Side-chain swaps in a minibinder against RfaH

The target was the bacterial transcription antitermination protein RfaH, represented by this sequence: MSAWYLLHCKARQEARAKENVENQGYATCLPRIHIKKTVRGRRTVVHEPLFPNYLFIELNPETANFNALRSTRGVNGFVRFGGVPRPVPNQVIDEFKQFEIDHEHEIESQFKVGSRVEVNEGPFAGLQAVYQMPKGEERCLVLLDMLGKQQRIEIEERALKAL

The starting design was an 87-residue minibinder: PTTIEELREDIADSVRSYLPILKKAGYKVSTSDEAVEEIVDYVFDMNADAVAELDPDSEEDILELDHQLNVKLAPRMLEIIMEGADQ

Backbone model:
């Protein structure tokens, strides 16, 4: 009976390990997500492996060639819990796959709808606005307060600062 | 990241991405700020020697610590999964 197990990969060789074990006839899962990281002082959304240095593999422990898998290029070995490789629950693997599918094109904003922001760049620099919604990965809609009247304006998210 | 504070925030955001997925999968995990900080603290504690030896002005040292923290984070999250499977 097949189950999911965890392989430890060499640094930044998760994709190589995935290809190599798939070539041996095993199914794999290497989920990637959008996550916020600080890049040169800015909060940036990046698309990276959910578990860097690790790869999920589906195998039957009664028939799998463990020695061949451990010797695979990009693989350091199996992750052990209590001294042995243990299966990862299928529900977790299914949620990782579904999460990746559901969020493949999801745009995540650092600002909450309705929050106050300040414009730091462009013709509206120095003005306060209310965040409305994202518009694609880099742009958003805001309500800009101008002399007591609100104007809906599309602007780059990077031009905003939270208040 | 260029500072320890930025690195800690990055690790915290990684944890914030993991916990809801586990909760949705049926594991009894908290997504509170306190639960996030507990895991972040754990990962930093497991790397205490590297943190103590860090040259905060060295970008290379910050990037290496980032790597080491992420190497420890994944096993910690998987321990939570495996402990939940035993529950």
């Amino acid at each position: 009976m097949s189950a999911w197990y965890l392989l430890h990969c060499k640094a930044r060789q998760e994709a190589r390990a995935k290809e190599n074990v798939e070539n041996q006839g095993y199914a794999t899962c290497l989920p990637r997500i959008h996550i916020k990281k600080t890049v040169r002082g800015r909060r940036t959304v990046v698309h990276e492996p959910l578990f860097p240095n690790y790869l999920f593999i589906e195998l039957n422990p009664e028939t799998a060639n463990f020695n061949a898998l451990r010797s695979t290029r990009g693989v350091n070995g199996f992750v052990r819990f209590g001294g042995v490789p243990r299966p990862v629950p299928n529900q977790v693997i299914d949620e990782f796959k579904q999460f990746e599918i559901d969020h493949e094109h999801e745009i995540e904003s650092q600002f909450k709808v309705g929050s106050r922001v300040e414009v730091n760049e462009g013709p509206f620099a120095g003005l306060q606005a209310v965040y409305q919604m994202p518009k694609g990965e880099e742009r958003c809609l805001v309500l800009l307060d101008m002399l007591g009247k609100q104007q809906r304006i599309e602007i780059e998210e990077r031009a905003l600062k939270a208040l | 990241p260029t500072t320890i504070e930025e690195l800690r925030e990055d690790i915290a955001d990684s944890v914030r991405s993991y916990l809801p997925i586990l909760k949705k999968a049926g594991y009894k995990v908290s997504t509170s700020d306190e639960a996030v900080e507990e895991i972040v603290d754990y990962v930093f504690d497991m790397n205490a020697d590297a943190v103590a030896e860090l040259d905060p002005d060295s970008e290379e040292d910050i990037l290496e610590l980032d790597h080491q923290l992420n190497v420890k984070l994944a096993p910690r999250m998987l321990e939570i999964i495996m402990e939940g499977a035993d529950q």

The site on RfaH included a hydrophobic patch around Leu6, Phe51, Tyr54, Phe56 and Phe81, a helix bearing Val92, Glu95, Phe96 and Phe99, and a stretch of strands and loop from Ile33 to Glu48, rich in lysine and arginine. The binder faced it mainly with its first and third helices.

All structures here were computed, and the effect of each swap was inferred from a modelled interface, with nothing measured. Each variant was made from the incumbent, the best design up to that point, and compared with it.

The first variant changed binder lysine 24 to arginine, which was predicted to be tolerated. In the first helix, Lys24 had rested against target Glu95, while the arginine formed salt bridges with Glu95 and Asp102. These brought no clear benefit, perhaps because water competes well for exposed charges, and the starting design stayed in place.

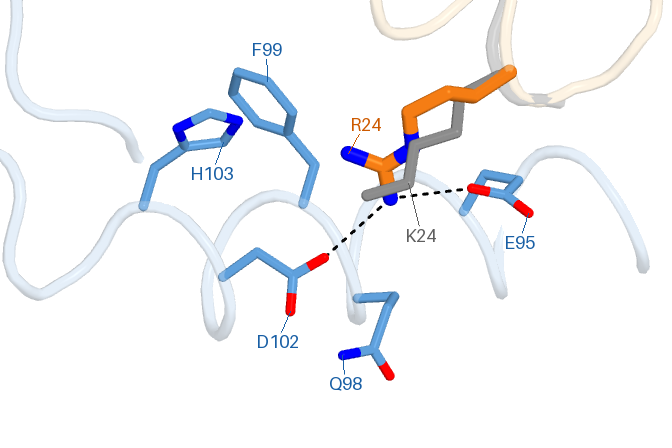
Binder lysine 24 (gray) to arginine (orange), with target residues including Glu95 and Asp102 in blue. Each close-up shows one of several predicted models, with close polar atoms joined by dashes; the text counts only contacts that most of the models share.

Swapping isoleucine 21 to glutamate together with isoleucine 81 to asparagine was predicted to be severely damaging. Binder Ile21 had lain against Glu95, Phe96 and Phe99 of the target helix, and Ile81, in the binder's third helix, against target Pro89 and Val92. The variant could not be placed reliably on RfaH. Polar groups probably suited these largely greasy surfaces poorly, though neither swap could be blamed individually.

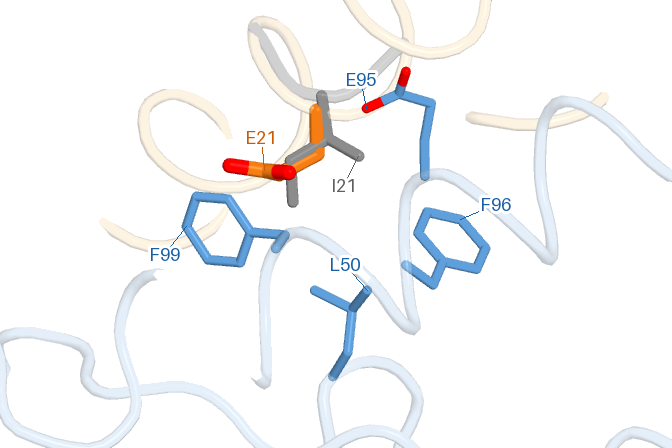
Isoleucine 21 to glutamate, laid onto the earlier design's pose beside target Glu95, Phe96 and Phe99.

A variant combining aspartate 66 to arginine with glutamate 79 to proline was predicted to bind worse. Both positions lay in the binder's third helix, where Asp66 had only grazed target Lys37, and Glu79 target Phe81. The new binding arrangement was uncertain. Arginine may have repelled the lysine, or proline, which lacks a backbone amide hydrogen, may have disturbed the helix.

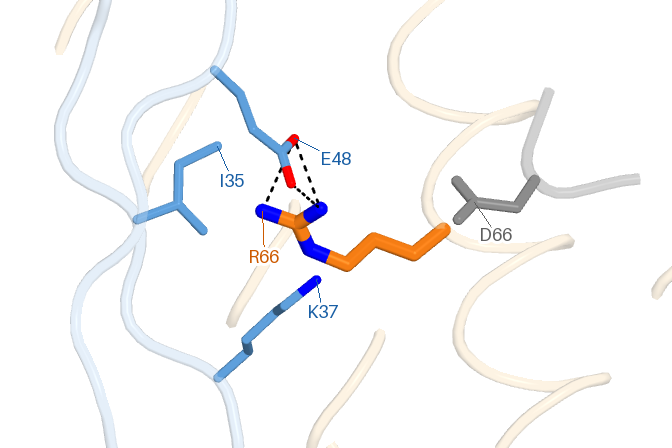
Aspartate 66 to arginine, near target Ile35, Lys37 and Glu48.

Changing leucine 78 to phenylalanine left predicted binding about the same. From the third helix, Leu78 had nestled among target Leu6, Phe51, Phe56 and Phe81. The ring kept those neighbours and added Tyr54, suggesting that the patch had room for a larger hydrophobic group. Elsewhere, binder Glu59 gained a salt bridge to target Arg40, while binder Glu9 lost its bridge to Arg43. Leucine was retained.

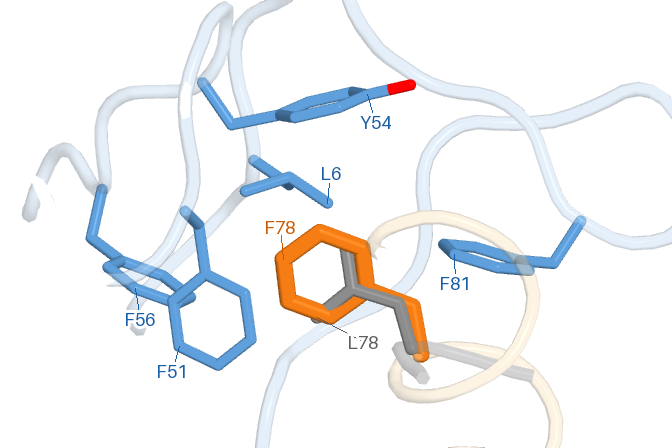
Leucine 78 to phenylalanine, among target Leu6, Phe51, Tyr54, Phe56 and Phe81.

At the same position, leucine 78 to serine was predicted to bind far worse. No dependable model of the complex emerged. Serine is small and polar, so it probably left uncovered the aromatic surface that leucine or phenylalanine could bury.

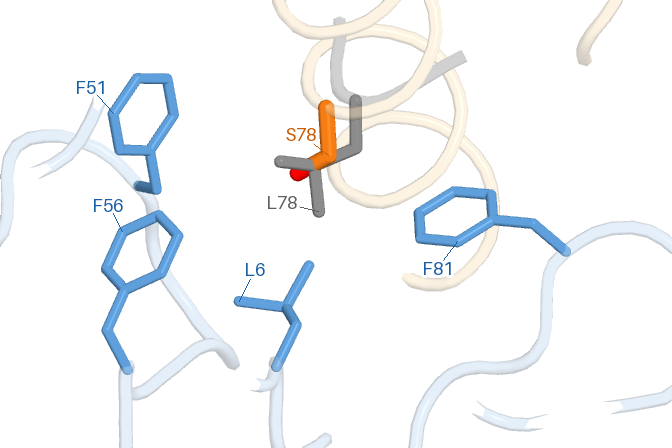
Leucine 78 to serine, with target Leu6, Phe51, Phe56 and Phe81.

Serine 14 to alanine, in the first helix, was predicted to be tolerated. The serine had only brushed target Ile35, and alanine made no lasting contact, so the hydroxyl apparently contributed little. Binder Ile81 picked up target Phe96, while the salt bridge from binder Glu9 to target Arg43 disappeared. The swap was not kept.

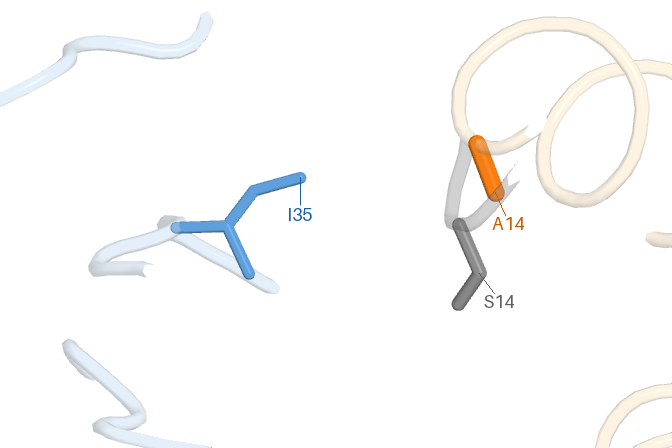
Serine 14 to alanine, beside target Ile35.

The next variant paired aspartate 13 to phenylalanine with isoleucine 21 to tyrosine, and it was predicted to bind worse. Its position on the target was unresolved. The first swap removed the charge that had paired with target Arg43, and the second put a bulky ring where isoleucine had fitted against target Phe96 and Phe99. Either could have been responsible.

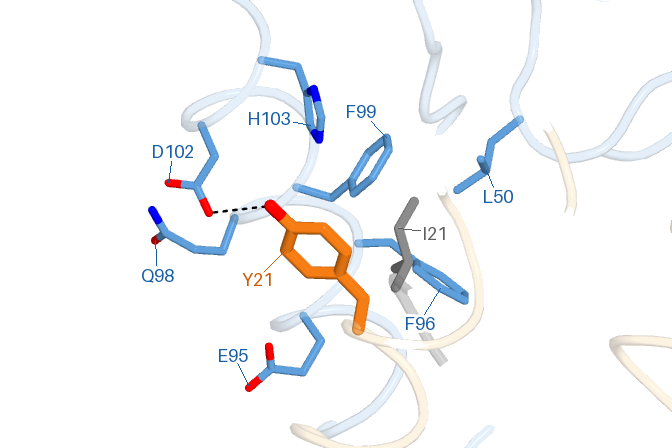
Isoleucine 21 to tyrosine, with target residues including Glu95, Phe96 and Phe99.

Leucine 78 to lysine was predicted to be highly damaging, and gave no trustworthy bound structure. Lysine has a long carbon chain, but it ends in a charge that is costly to bury among the target's phenylalanines. Together with the serine and phenylalanine variants, this suggested that position 78 needed hydrophobic bulk more than one exact shape.

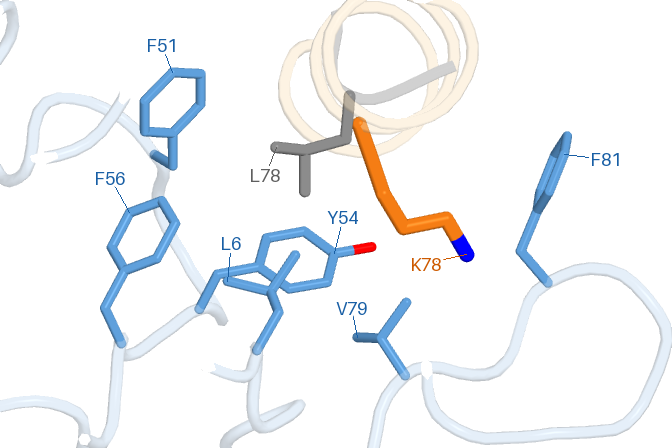
Leucine 78 to lysine, amid target residues including Leu6, Phe51, Phe56 and Phe81.

With lysine 24 changed to tyrosine, the binder was predicted to bind worse, and its new contacts could not be established. Lysine and arginine had performed alike beside target Glu95, so a flexible, positive side chain plausibly suited this acidic spot better than a rigid, neutral ring.

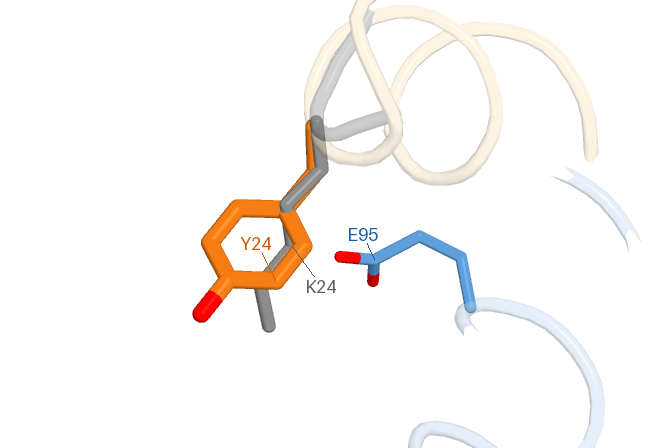
Lysine 24 to tyrosine, superimposed on the earlier design's pose next to target Glu95.

Serine 17 to tryptophan was predicted to be damaging. This first-helix serine had made only glancing contact with target Ile33 and Ile35. Tryptophan may have been too large for the space beside them, although the variant's placement was too uncertain to confirm a clash.

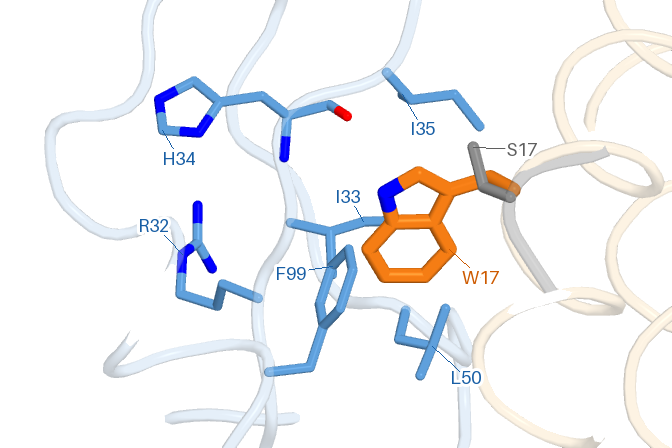
Serine 17 to tryptophan, overlaid on the earlier design's pose near target Ile33, Ile35, Leu50 and Phe99.

Histidine 67 to tyrosine was predicted to be advantageous, and this variant became the incumbent. In the third helix, the histidine had scarcely reached target Ala11 and Asn53. Tyrosine leaned on Arg12 and hydrogen-bonded to Asn53, so its longer, hydroxyl-tipped ring seemed to span a gap to these target loops. Binder Glu64 also gained a salt bridge to Arg12, while binder Val71 and Ile81 met target Asn53 and Phe96, respectively. Binder Glu9 lost its hold on target Arg43.

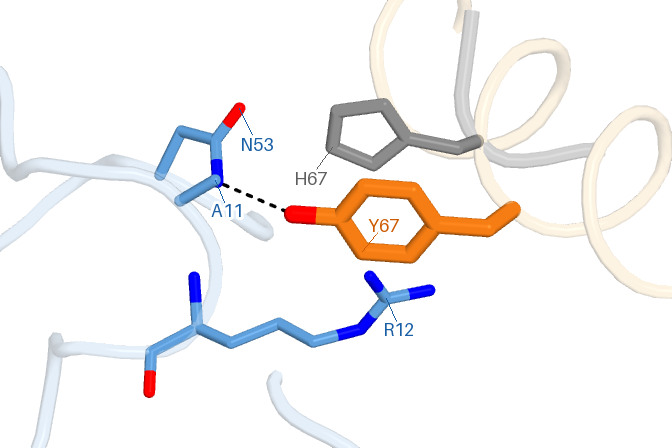
Histidine 67 to tyrosine, with target Ala11, Arg12 and Asn53.

On that background, serine 14 to aspartate was predicted to bind much worse. The serine's faint contact with target Ile35 offered no explanation, and the variant had no reliable docking arrangement. Since alanine had been tolerated, the added negative charge was the likelier problem, perhaps through repulsion from target Glu48.

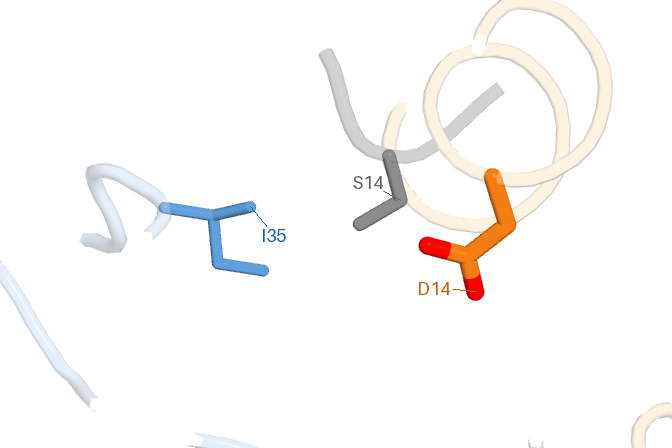
Serine 14 to aspartate, beside target Ile35.

Serine 14 to arginine was predicted to bind better and was carried forward. Where serine had hardly engaged the target, arginine stretched along Ile33 and Ile35, formed a salt bridge with Glu48 and hydrogen-bonded to the backbone of Pro49 and Leu50. Its long stem and positive tip apparently each found suitable partners. The gain came despite like charges lying close together: binder Arg14 near target Lys37, and binder Asp66 near target Glu48.

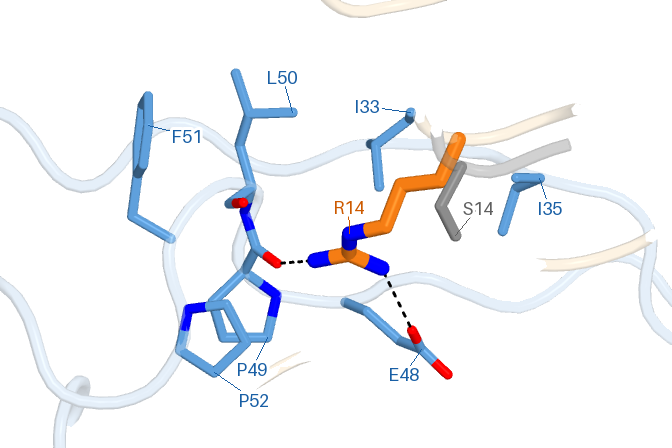
Serine 14 to arginine, with target residues including Ile33, Ile35, Glu48, Pro49 and Leu50.

Changing the new arginine 14 to tyrosine was predicted to be damaging. The ring still covered target Ile33 and Ile35, lay against Lys37 and hydrogen-bonded to Glu48, but the salt bridge and the backbone hydrogen bonds were gone. Arginine's advantage therefore seemed to lie in its charged tip, and it stayed.

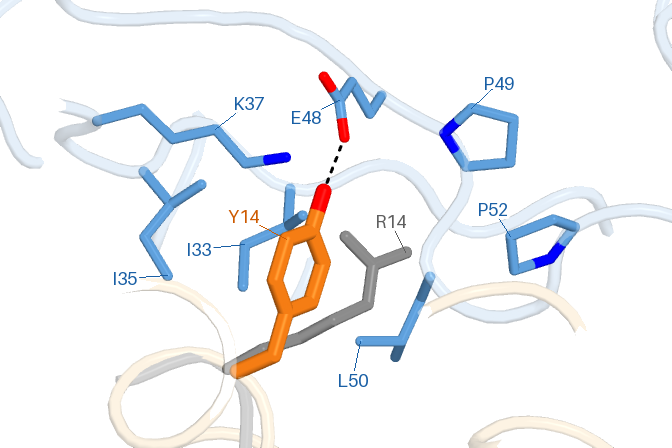
Arginine 14 to tyrosine, near target Ile33, Ile35, Lys37 and Glu48.

Aspartate 10 to asparagine, in the first helix, was predicted to be advantageous, giving a new incumbent. Aspartate had rested on target Lys37 and formed a salt bridge with Arg43. Asparagine kept the Lys37 contact and traded the bridge for a hydrogen bond to the backbone of Thr38. Binder Glu6 now lay against target Arg40 and bonded to the backbone of Arg40 and Gly41, although binder Glu59 lost a salt bridge to Arg40. The neutral amide may have let this target loop settle more favorably.

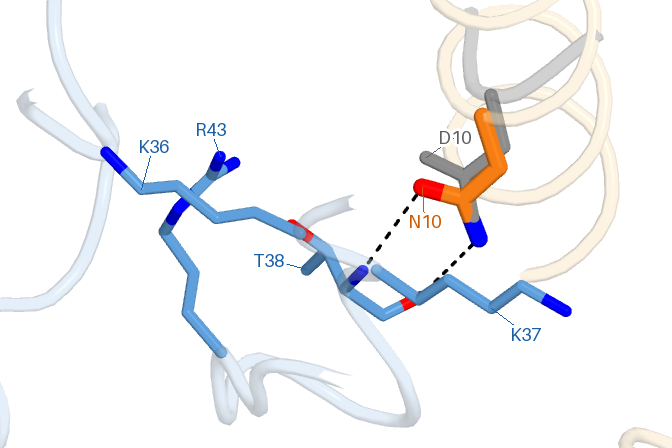
Aspartate 10 to asparagine, with target Lys36, Lys37, Thr38 and Arg43.

Glutamate 59 to leucine was predicted to be strongly damaging. This third-helix glutamate had sat against target Val39, whereas leucine only skimmed Val39 and Arg40. That modest change in contact did not explain so large an effect, though losing a negative charge beside the target's arginine-rich stretch may have contributed.

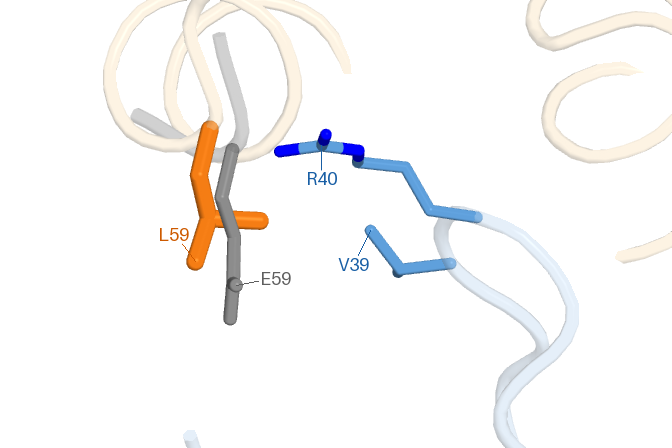
Glutamate 59 to leucine, beside target Val39 and Arg40.

On its own, aspartate 13 to phenylalanine was predicted to be tolerated. Binder Asp13 by now made only a marginal contact with target Ile35, and the ring lay across Ile33 and Ile35. Binder Glu6 shifted from target Arg40 toward Arg43, possibly offsetting any gain. The result cast suspicion on tyrosine 21 in the earlier pair, although the background had since changed. The incumbent kept its aspartate.

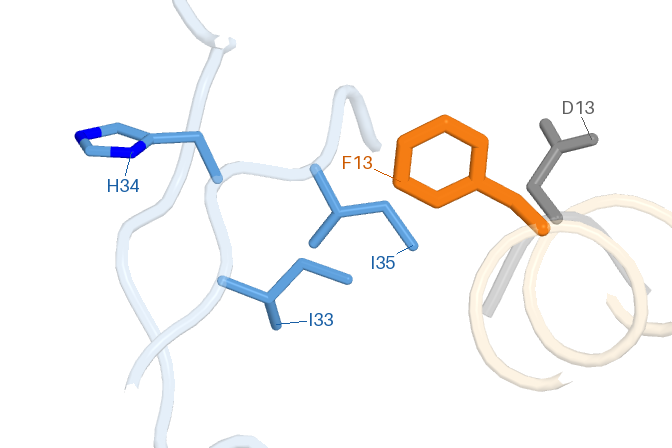
Aspartate 13 to phenylalanine, with target Ile33, His34 and Ile35.

A variant joining serine 17 to valine with proline 75 to glutamate was predicted to bind better, and both swaps were kept. Ser17 had lightly touched target Ile33 and Ile35, whereas valine reached Phe99. Glu75 preserved proline's contact with target Tyr54 and added a hydrogen bond to it. Binder Tyr67 and Val71 also gained contact with target Ala11 and Pro52, respectively, while binder Ala74 lost Tyr54. A compact hydrophobic group may have fitted where tryptophan could not, and removing proline may have steadied the third helix, but neither swap was tested alone.

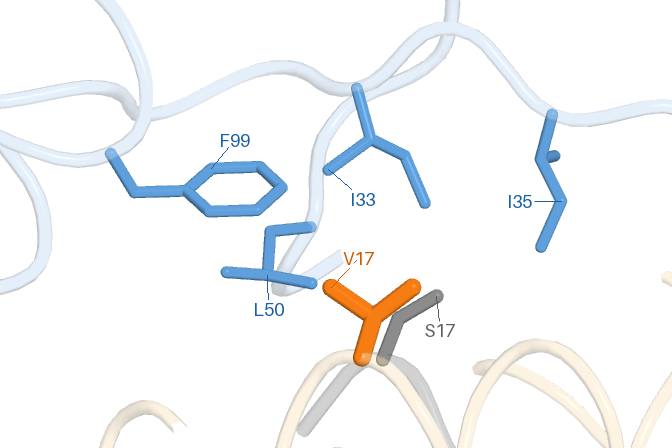
Serine 17 to valine, among target Ile33, Ile35, Leu50 and Phe99.

That variant was the best overall and was predicted to bind far better than the start, with a confidently modelled interface. It carried Asn10, Arg14, Val17, Tyr67 and Glu75.

Its sequence was: PTTIEELRENIADRVRVYLPILKKAGYKVSTSDEAVEEIVDYVFDMNADAVAELDPDSEEDILELDYQLNVKLAERMLEIIMEGADQ

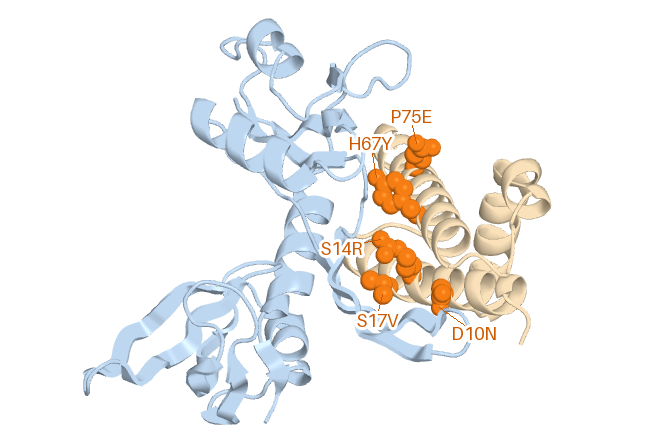
The whole final complex, with the target in pale blue, the binder in pale orange and the side chains that differ from the start as orange spheres.

Against RfaH, the predictions favored a hydrophobic centre with well-matched polar contacts around it. Binder position 78 needed a substantial nonpolar side chain, leucine or phenylalanine, against the target patch around Phe51 and Phe56. Isoleucines at 21 and 81 covered the target helix, though the evidence for them came only from paired swaps.

Around that centre, the predictions favored arginine at binder position 14 for target Glu48 and the neighbouring backbone, tyrosine at 67 for Arg12 and Asn53, and asparagine at 10 for the Thr38 backbone. They also supported glutamate at 59 near the target's basic loop, lysine or arginine at 24 beside target Glu95, and valine at 17 together with glutamate at 75. The choices to avoid were a small polar or charged residue at 78, aspartate at 14, leucine at 59 and large rings at 17 or 24, along with polar replacements at both 21 and 81, or arginine at 66 combined with proline at 79.